# Side-chain replacements in a minibinder against a DUF1549 protein

The target is a DUF1549 domain-containing protein from Oscillatoriales.

Target sequence: MRILLGGLLASFVLWAFPAWGQISDSQVVALVEALRLVTSNSSGRDDGLESAWNIKPANIRRWSRLCLGEELTPEQFNLDRMKAQNILVCVMEDVLRTEYPLSGNDEEIAVRRAAAWWVSGDANLYDRGEFRHYTQQVLELYQNLRAQPSDFLPNRTAKTVK

Starting minibinder sequence: MKLTKQQKEFRKKLKKISDLRKKYPSEENDKIYDMAVAKLINKYNQQGEPIKTLLKIMKEFKKEEYGEE

Predicted starting complex, target first:
Amino acid sequence: MRILLGGLLASFVLWAFPAWGQISDSQVVALVEALRLVTSNSSGRDDGLESAWNIKPANIRRWSRLCLGEELTPEQFNLDRMKAQNILVCVMEDVLRTEYPLSGNDEEIAVRRAAAWWVSGDANLYDRGEFRHYTQQVLELYQNLRAQPSDFLPNRTAKTVK
Amino acid sequence: MKLTKQQKEFRKKLKKISDLRKKYPSEENDKIYDMAVAKLINKYNQQGEPIKTLLKIMKEFKKEEYGEE
Repeated sequence: MRILLGGLLASFVLWAFPAWGQISDSQVVALVEALRLVTSNSSGRDDGLESAWNIKPANIRRWSRLCLGEELTPEQFNLDRMKAQNILVCVMEDVLRTEYPLSGNDEEIAVRRAAAWWVSGDANLYDRGEFRHYTQQVLELYQNLRAQPSDFLPNRTAKTVK
Repeated sequence: MKLTKQQKEFRKKLKKISDLRKKYPSEENDKIYDMAVAKLINKYNQQGEPIKTLLKIMKEFKKEEYGEE
């Protein structure tokens, strides 16, 4: 009797199901900040204008509609850092949610795949050629940001992790 | 392949990075050059160049510059 019960119970625990690896807000915020730091010129200052995103106007319009419910112009996106942050967190949350299971639930690979998607539109390039060092640099910045107390990261409304 | 004006600019900037790589070769500096190339690809992709086009230009550039396949 013990053998039959133990076998059945073990069979119903499906820890390999990718949907259980939820993405936290702090992960997404750290990724967005890491991408900002890599994108900005190495001026030695972080003044927001030096960190302006290199995004197609059509994507600014589409992402702002999807994430904020209002359409932003490129100028509005570059001037309103909080709205830009909220849009990018919204976009990159979706990207990480897609890339995490494709990485085999490996956070480091998921972050590098997300960075490759950001820079090239193709997450599969994360370990190829010149993208290898780009995605490694994003990962290093991400890990440094994750190691900091949360009060050093940009704030956003916390969401319940389930 | 025939390049547009914008694509010729991209190739010129690849050449500048390649010249620095040849002048100052090292494993540490290769990371800097790869970062510069990745950022350059992103810039031109965001200006409307398809990623496949930029990668093709880069592959042909490497073939001419380094004999790579």

Every structure and every effect on binding described here comes from computation, not from an experiment.

## Asp34 to Gly

If Asp34 to Gly is introduced into the binder, binding is predicted to weaken. In helix 2, Asp34 hydrogen-bonds to target His133 and rests against target Glu130, despite their shared negative charge. The variant cannot be placed reliably on the target, perhaps because glycine removes that bond and loosens the helix.

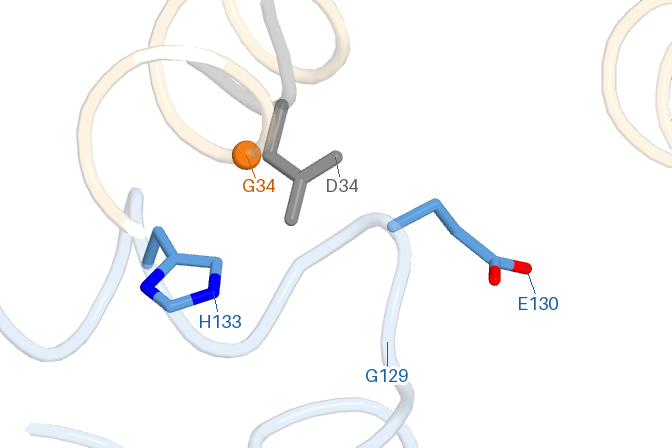
Asp34 to Gly, with the old residue gray, the new one orange and target Gly129, Glu130 and His133 blue. Dashes in these pictures mark polar contacts in a single prediction; the text follows the consensus of the predictions, so the two can differ.

## Ile41 to Leu

Here Ile41 to Leu keeps predicted binding steady. Either side chain reaches from helix 2 to target Phe131, suggesting that the ring accepts both hydrophobic shapes. Binder Ile51 also gains contact with Phe131, to no evident benefit, and Ile41 stays.

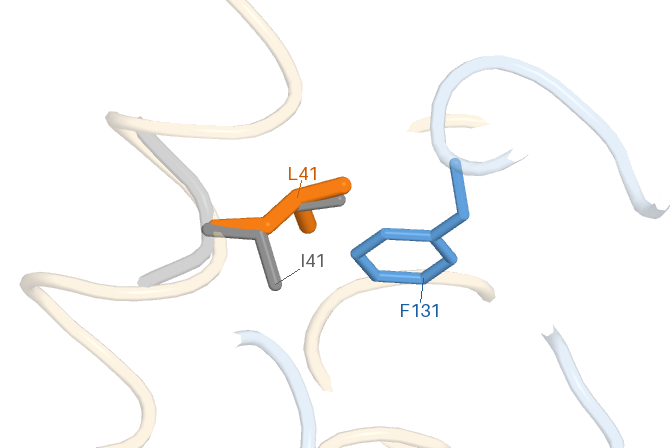
Ile41 to Leu beside target Phe131.

## Asp30 to Ser

Relative to the running best, Asp30 to Ser is expected to bind about the same. Asp30, in helix 2, only grazes target His133, so there may be little to lose. The variant's placement is uncertain, however, and it is not kept.

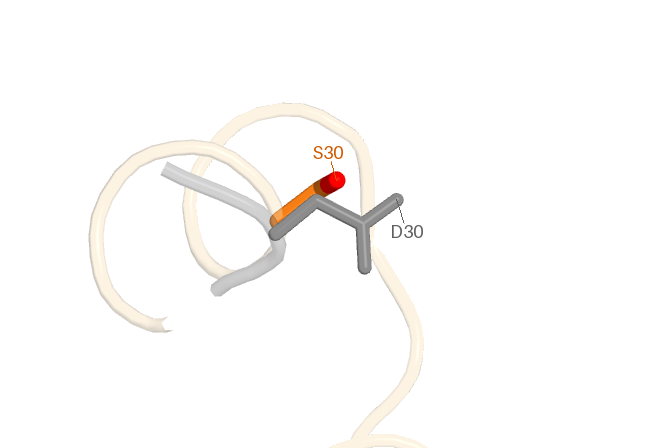
Asp30 to Ser, with no target residue close enough to draw.

## Asp34 to Arg

As far as predicted binding goes, Asp34 to Arg is detrimental. A positive charge near target Glu130 sounds attractive, but no dependable binding geometry emerges. Aspartate's hydrogen bond to target His133 may matter more than relieving the repulsion.

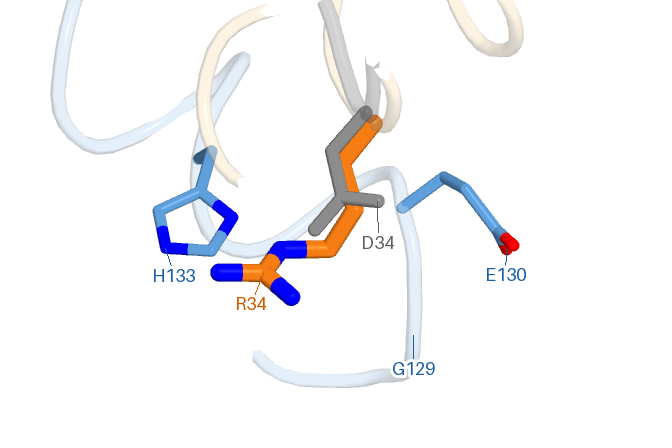
Asp34 to Arg, overlaid on the earlier design's pose, with target Gly129, Glu130 and His133.

## Lys31 to Gln and Asn42 to Val

With Lys31 to Gln and Asn42 to Val, both in helix 2, modelled binding weakens. Lys31 lies against target His133, while Asn42 hydrogen-bonds to the backbone of target Val119. Valine's side chain cannot make that bond, but the new contacts are unclear and neither replacement is tested alone.

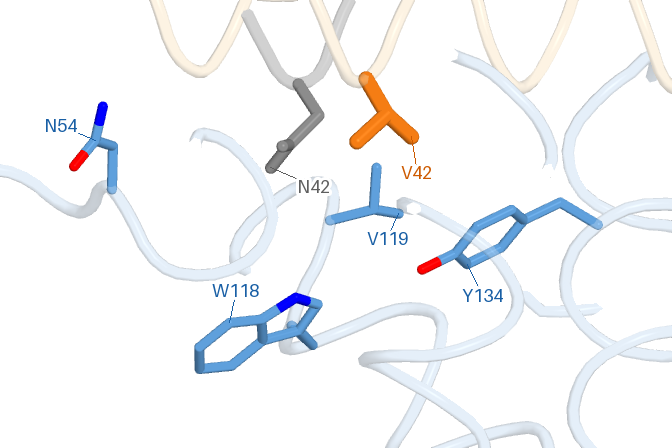
Asn42 to Val among target Asn54, Trp118, Val119 and Tyr134.

## Lys62 to His

The Lys62 to His variant looks, in the prediction, like a worse binder than the running best. Lys62 reaches from helix 3 to form a salt bridge with target Glu130. Histidine, shorter and mostly uncharged, probably cannot sustain it, though the variant's structure is too uncertain to show this.

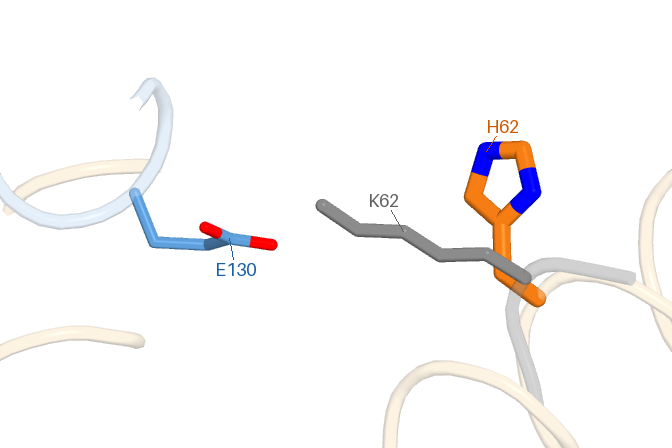
Lys62 to His near target Glu130.

## Asp30 to Gly and Lys62 to Leu

If Asp30 to Gly and Lys62 to Leu are introduced together, binding is expected to weaken. No reliable complex emerges. Leucine cannot form the salt bridge to target Glu130, which fits the previous result, but glycine may also destabilize helix 2.

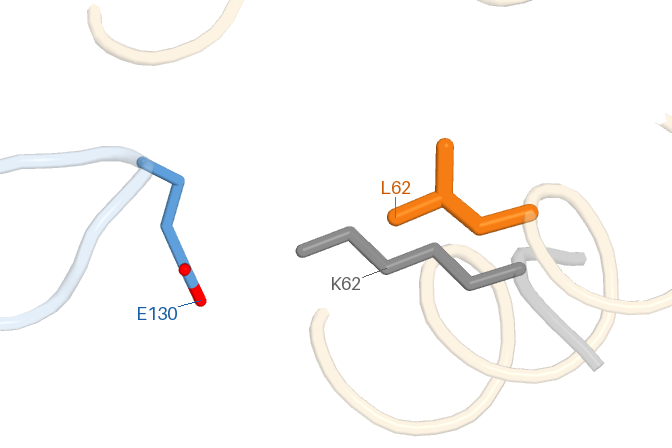
Lys62 to Leu near target Glu130.

## Asp34 to Ala and Asn45 to Asp

Here Asp34 to Ala with Asn45 to Asp lowers computed binding. Alanine gives up the hydrogen bond to target His133, while aspartate adds charge farther along helix 2, where Asn45 only brushes target Ser120. The new interface is unresolved, and either change could be responsible.

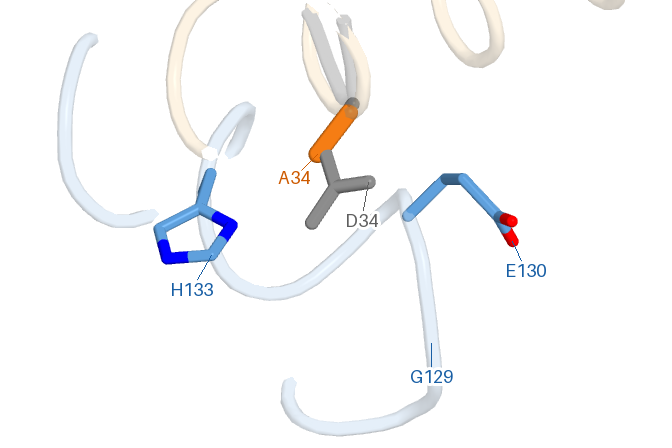
Asp34 to Ala, overlaid on the earlier design's pose, with target Gly129, Glu130 and His133.

## Asp30 to Val and Gln46 to Glu

Relative to the running best, Asp30 to Val with Gln46 to Glu is predicted to bind worse. Valine suits helices poorly, and glutamate puts a charge where neutral Gln46, also in helix 2, meets target Asn54. Without a trustworthy structure, both explanations remain tentative.

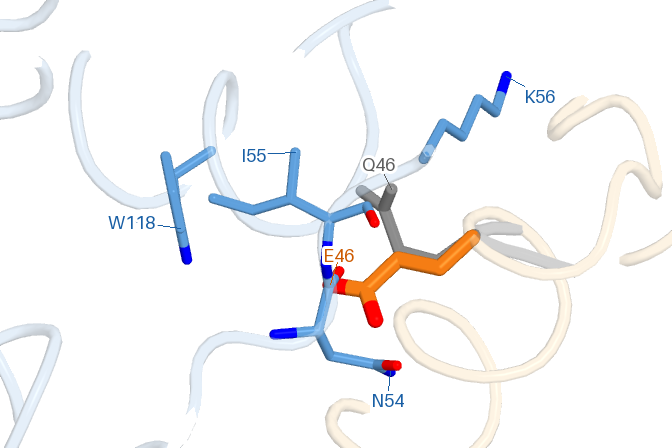
Gln46 to Glu, overlaid on the earlier design's pose, with target Asn54, Ile55, Lys56 and Trp118.

## Asp34 to Asn

For modelled binding to the target, Asp34 to Asn is detrimental. Asparagine keeps roughly the same shape without the charge, yet the variant finds no clear placement. This suggests that the carboxylate itself matters, perhaps as a better partner for target His133.

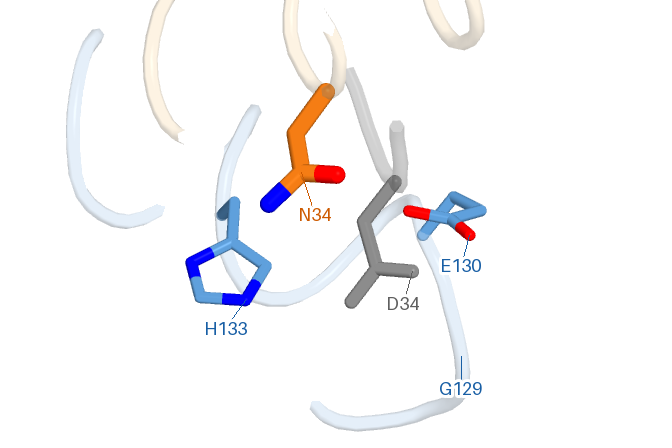
Asp34 to Asn beside target Gly129, Glu130 and His133.

## Gln46 to Glu

With Gln46 to Glu alone, predicted binding weakens, so this replacement could account for the earlier result with Asp30 to Val. The surface around target Asn54 may prefer a neutral amide to a carboxylate, although glutamate's contacts cannot be established.

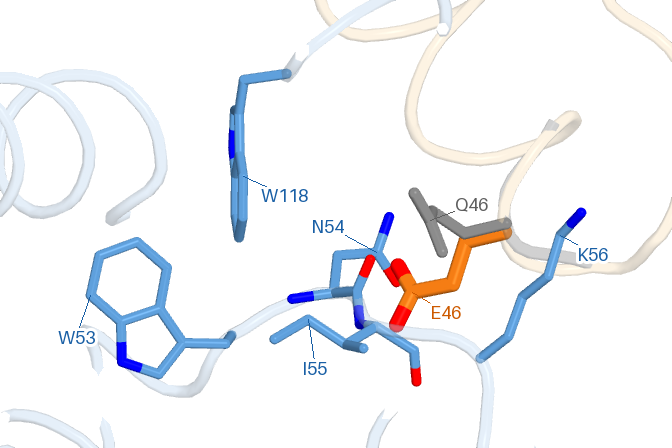
Gln46 to Glu, overlaid on the earlier design's pose, with target Trp53, Asn54, Ile55, Lys56 and Trp118.

## Gly48 to Glu and Ile51 to Leu

The variant with Gly48 to Glu and Ile51 to Leu is modelled as a better binder than the running best. Loop position 48 has no steady target contact before or after, and Leu51 in helix 3 meets target Ser120 as isoleucine does. Elsewhere, binder Asn42 gains a hydrogen bond to target Asn54, hinting at a subtle repositioning. Neither replacement can be credited alone, and both are carried forward.

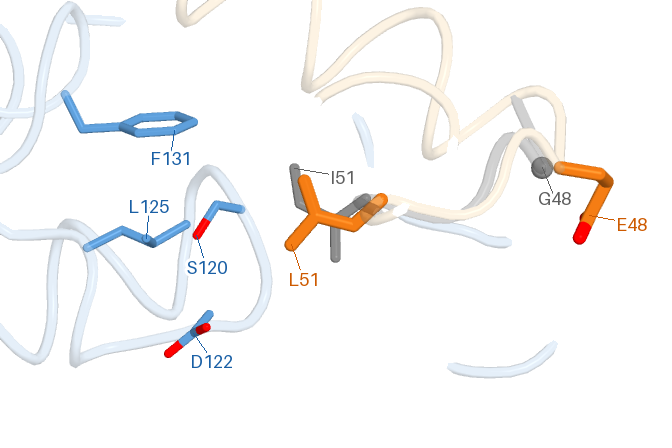
Ile51 to Leu and Gly48 to Glu, with target Ser120, Asp122, Leu125 and Phe131.

## Gln46 to Phe

If Gln46 to Phe is introduced, binding is predicted to weaken. In the new running best, Gln46 lies against target Lys56 and hydrogen-bonds to its backbone. The variant's geometry is uncertain, but phenylalanine, like glutamate, lacks the side-chain amide that this site seems to favor.

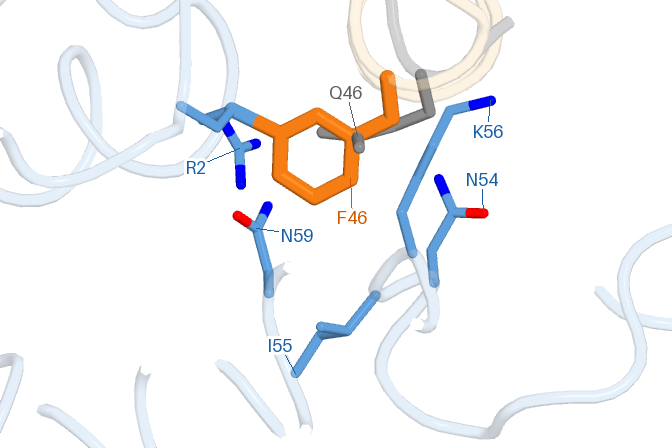
Gln46 to Phe near target Arg2, Asn54, Ile55, Lys56 and Asn59.

## Ala38 to Val

Here Ala38 to Val raises predicted binding by a large margin. Alanine, in helix 2, touches target Phe131 and Tyr134. Valine keeps those neighbors and also reaches target Val119 and Glu130. Its extra methyl groups probably fill a largely hydrophobic hollow, outweighing its lower preference for helices. This variant becomes the running best.

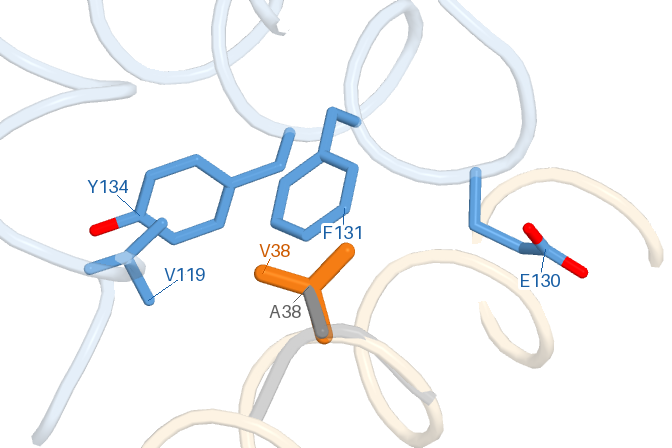
Ala38 to Val among target Val119, Glu130, Phe131 and Tyr134.

## Met58 to Leu

Relative to the running best, Met58 to Leu is expected to bind better. Both side chains only skim target Glu130, so direct contact does not explain the gain. Binder Leu55 now meets target Leu125, suggesting that helix 3 settles a little differently. Leu58 is carried forward.

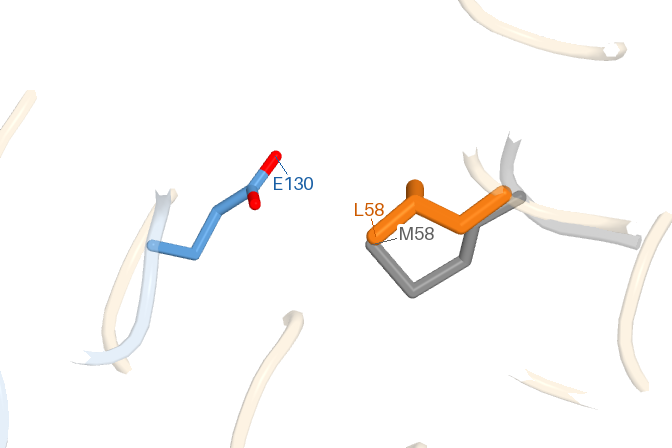
Met58 to Leu near target Glu130.

## Asp34 to Arg and Met35 to Trp

As far as computed binding goes, Asp34 to Arg with Met35 to Trp is strongly detrimental. Arg34 still touches target His133 but loses the hydrogen bond and the contact with target Glu130. Met35 rests against target Tyr134 and Gln137, whereas tryptophan keeps only Gln137. Binder Lys31 and Leu55 also lose their contacts, as though the bulkier pair props the interface open.

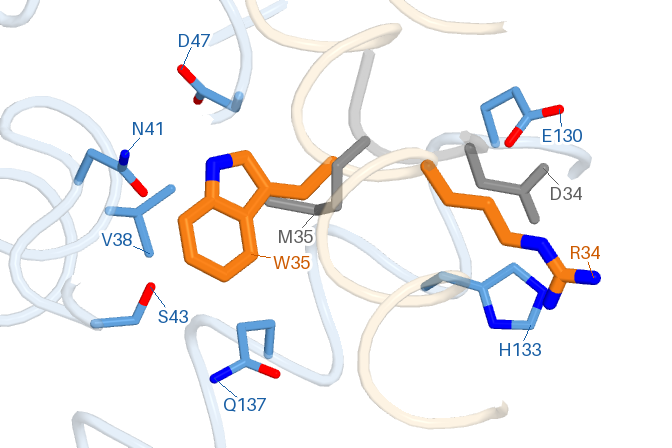
Met35 to Trp and Asp34 to Arg, with target residues including Val38, Glu130, His133 and Gln137.

## Lys31 to Glu

With Lys31 to Glu, predicted binding holds steady. Both side chains lie against target His133, so this contact seems largely indifferent to the sign of the charge. The running best keeps Lys31.

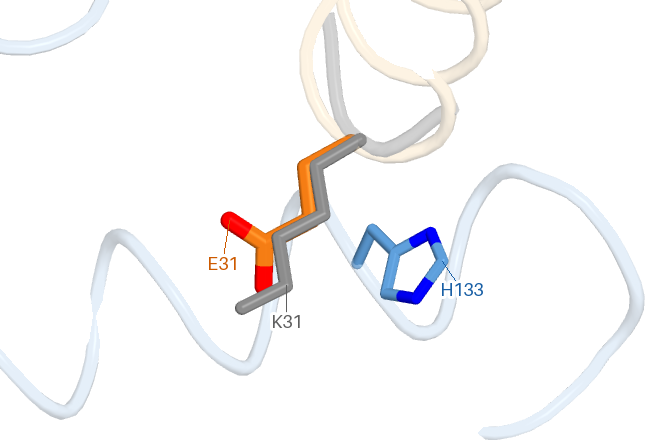
Lys31 to Glu beside target His133.

## Asp34 to Asn and Lys43 to Thr

The variant with Asp34 to Asn and Lys43 to Thr looks, in the model, like a far worse binder than the running best. Asn34 stays against target Glu130 and His133 but lacks the hydrogen bond, and binder Lys31 loses contact with that histidine. In helix 2, Thr43 grazes target Asn54, whereas Lys43 has no steady partner. The lost bond fits the earlier asparagine result, though threonine may contribute.

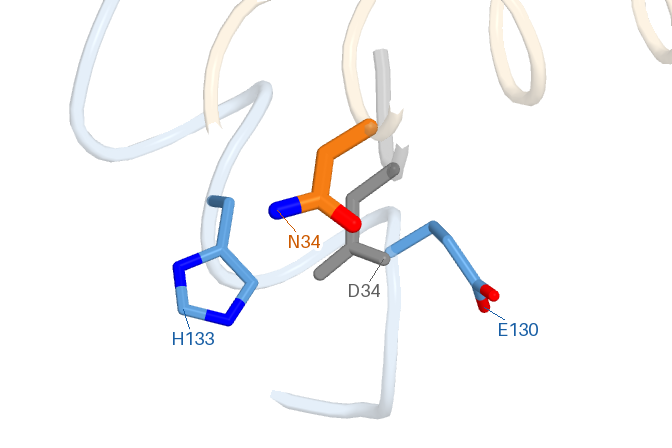
Asp34 to Asn beside target Glu130 and His133.

## The resulting design and what the target wants

The best design overall combines Ala38 to Val, Gly48 to Glu, Ile51 to Leu and Met58 to Leu. It is predicted to bind far better than the starting design, through a confidently modelled interface.

Final sequence: MKLTKQQKEFRKKLKKISDLRKKYPSEENDKIYDMAVVKLINKYNQQEEPLKTLLKILKEFKKEEYGEE

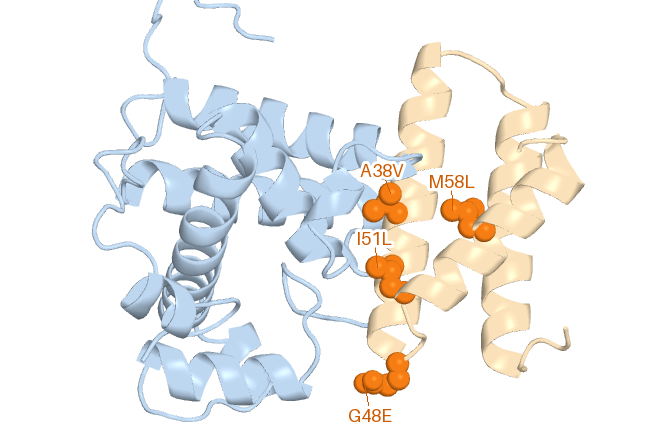
The final complex, with the target pale blue, the binder pale orange and side chains that differ from the start as orange spheres.

The predictions favor a hydrophobic center on binder helix 2. Valine suits position 38 much better than alanine, fitting among target Val119, Glu130, Phe131 and Tyr134. Beside it, position 41 takes isoleucine or leucine against target Phe131, and Met35 covers target Tyr134 and Gln137.

Around that center, the predictions favor specific polar side chains: aspartate at 34 for target His133, lysine at 62 for target Glu130, and glutamine at 46 near target Lys56. Binder Lys39 and Asn42 hydrogen-bond to the backbones of target Val38 and Val119, respectively, though neither is tested alone.

Leucine is favored at binder position 58, as is the pairing of Leu51 with Glu48, which forms a salt bridge with target Lys56 in the final model. Positions 30 and 31 appear more forgiving, tolerating serine and glutamate, respectively.

The predictions argue against histidine at 62, glutamate or phenylalanine at 46, and a bulky pair at 34 and 35. They also argue against replacing Asp34 just because it sits near a like charge, since every variant that replaces it is predicted to bind worse.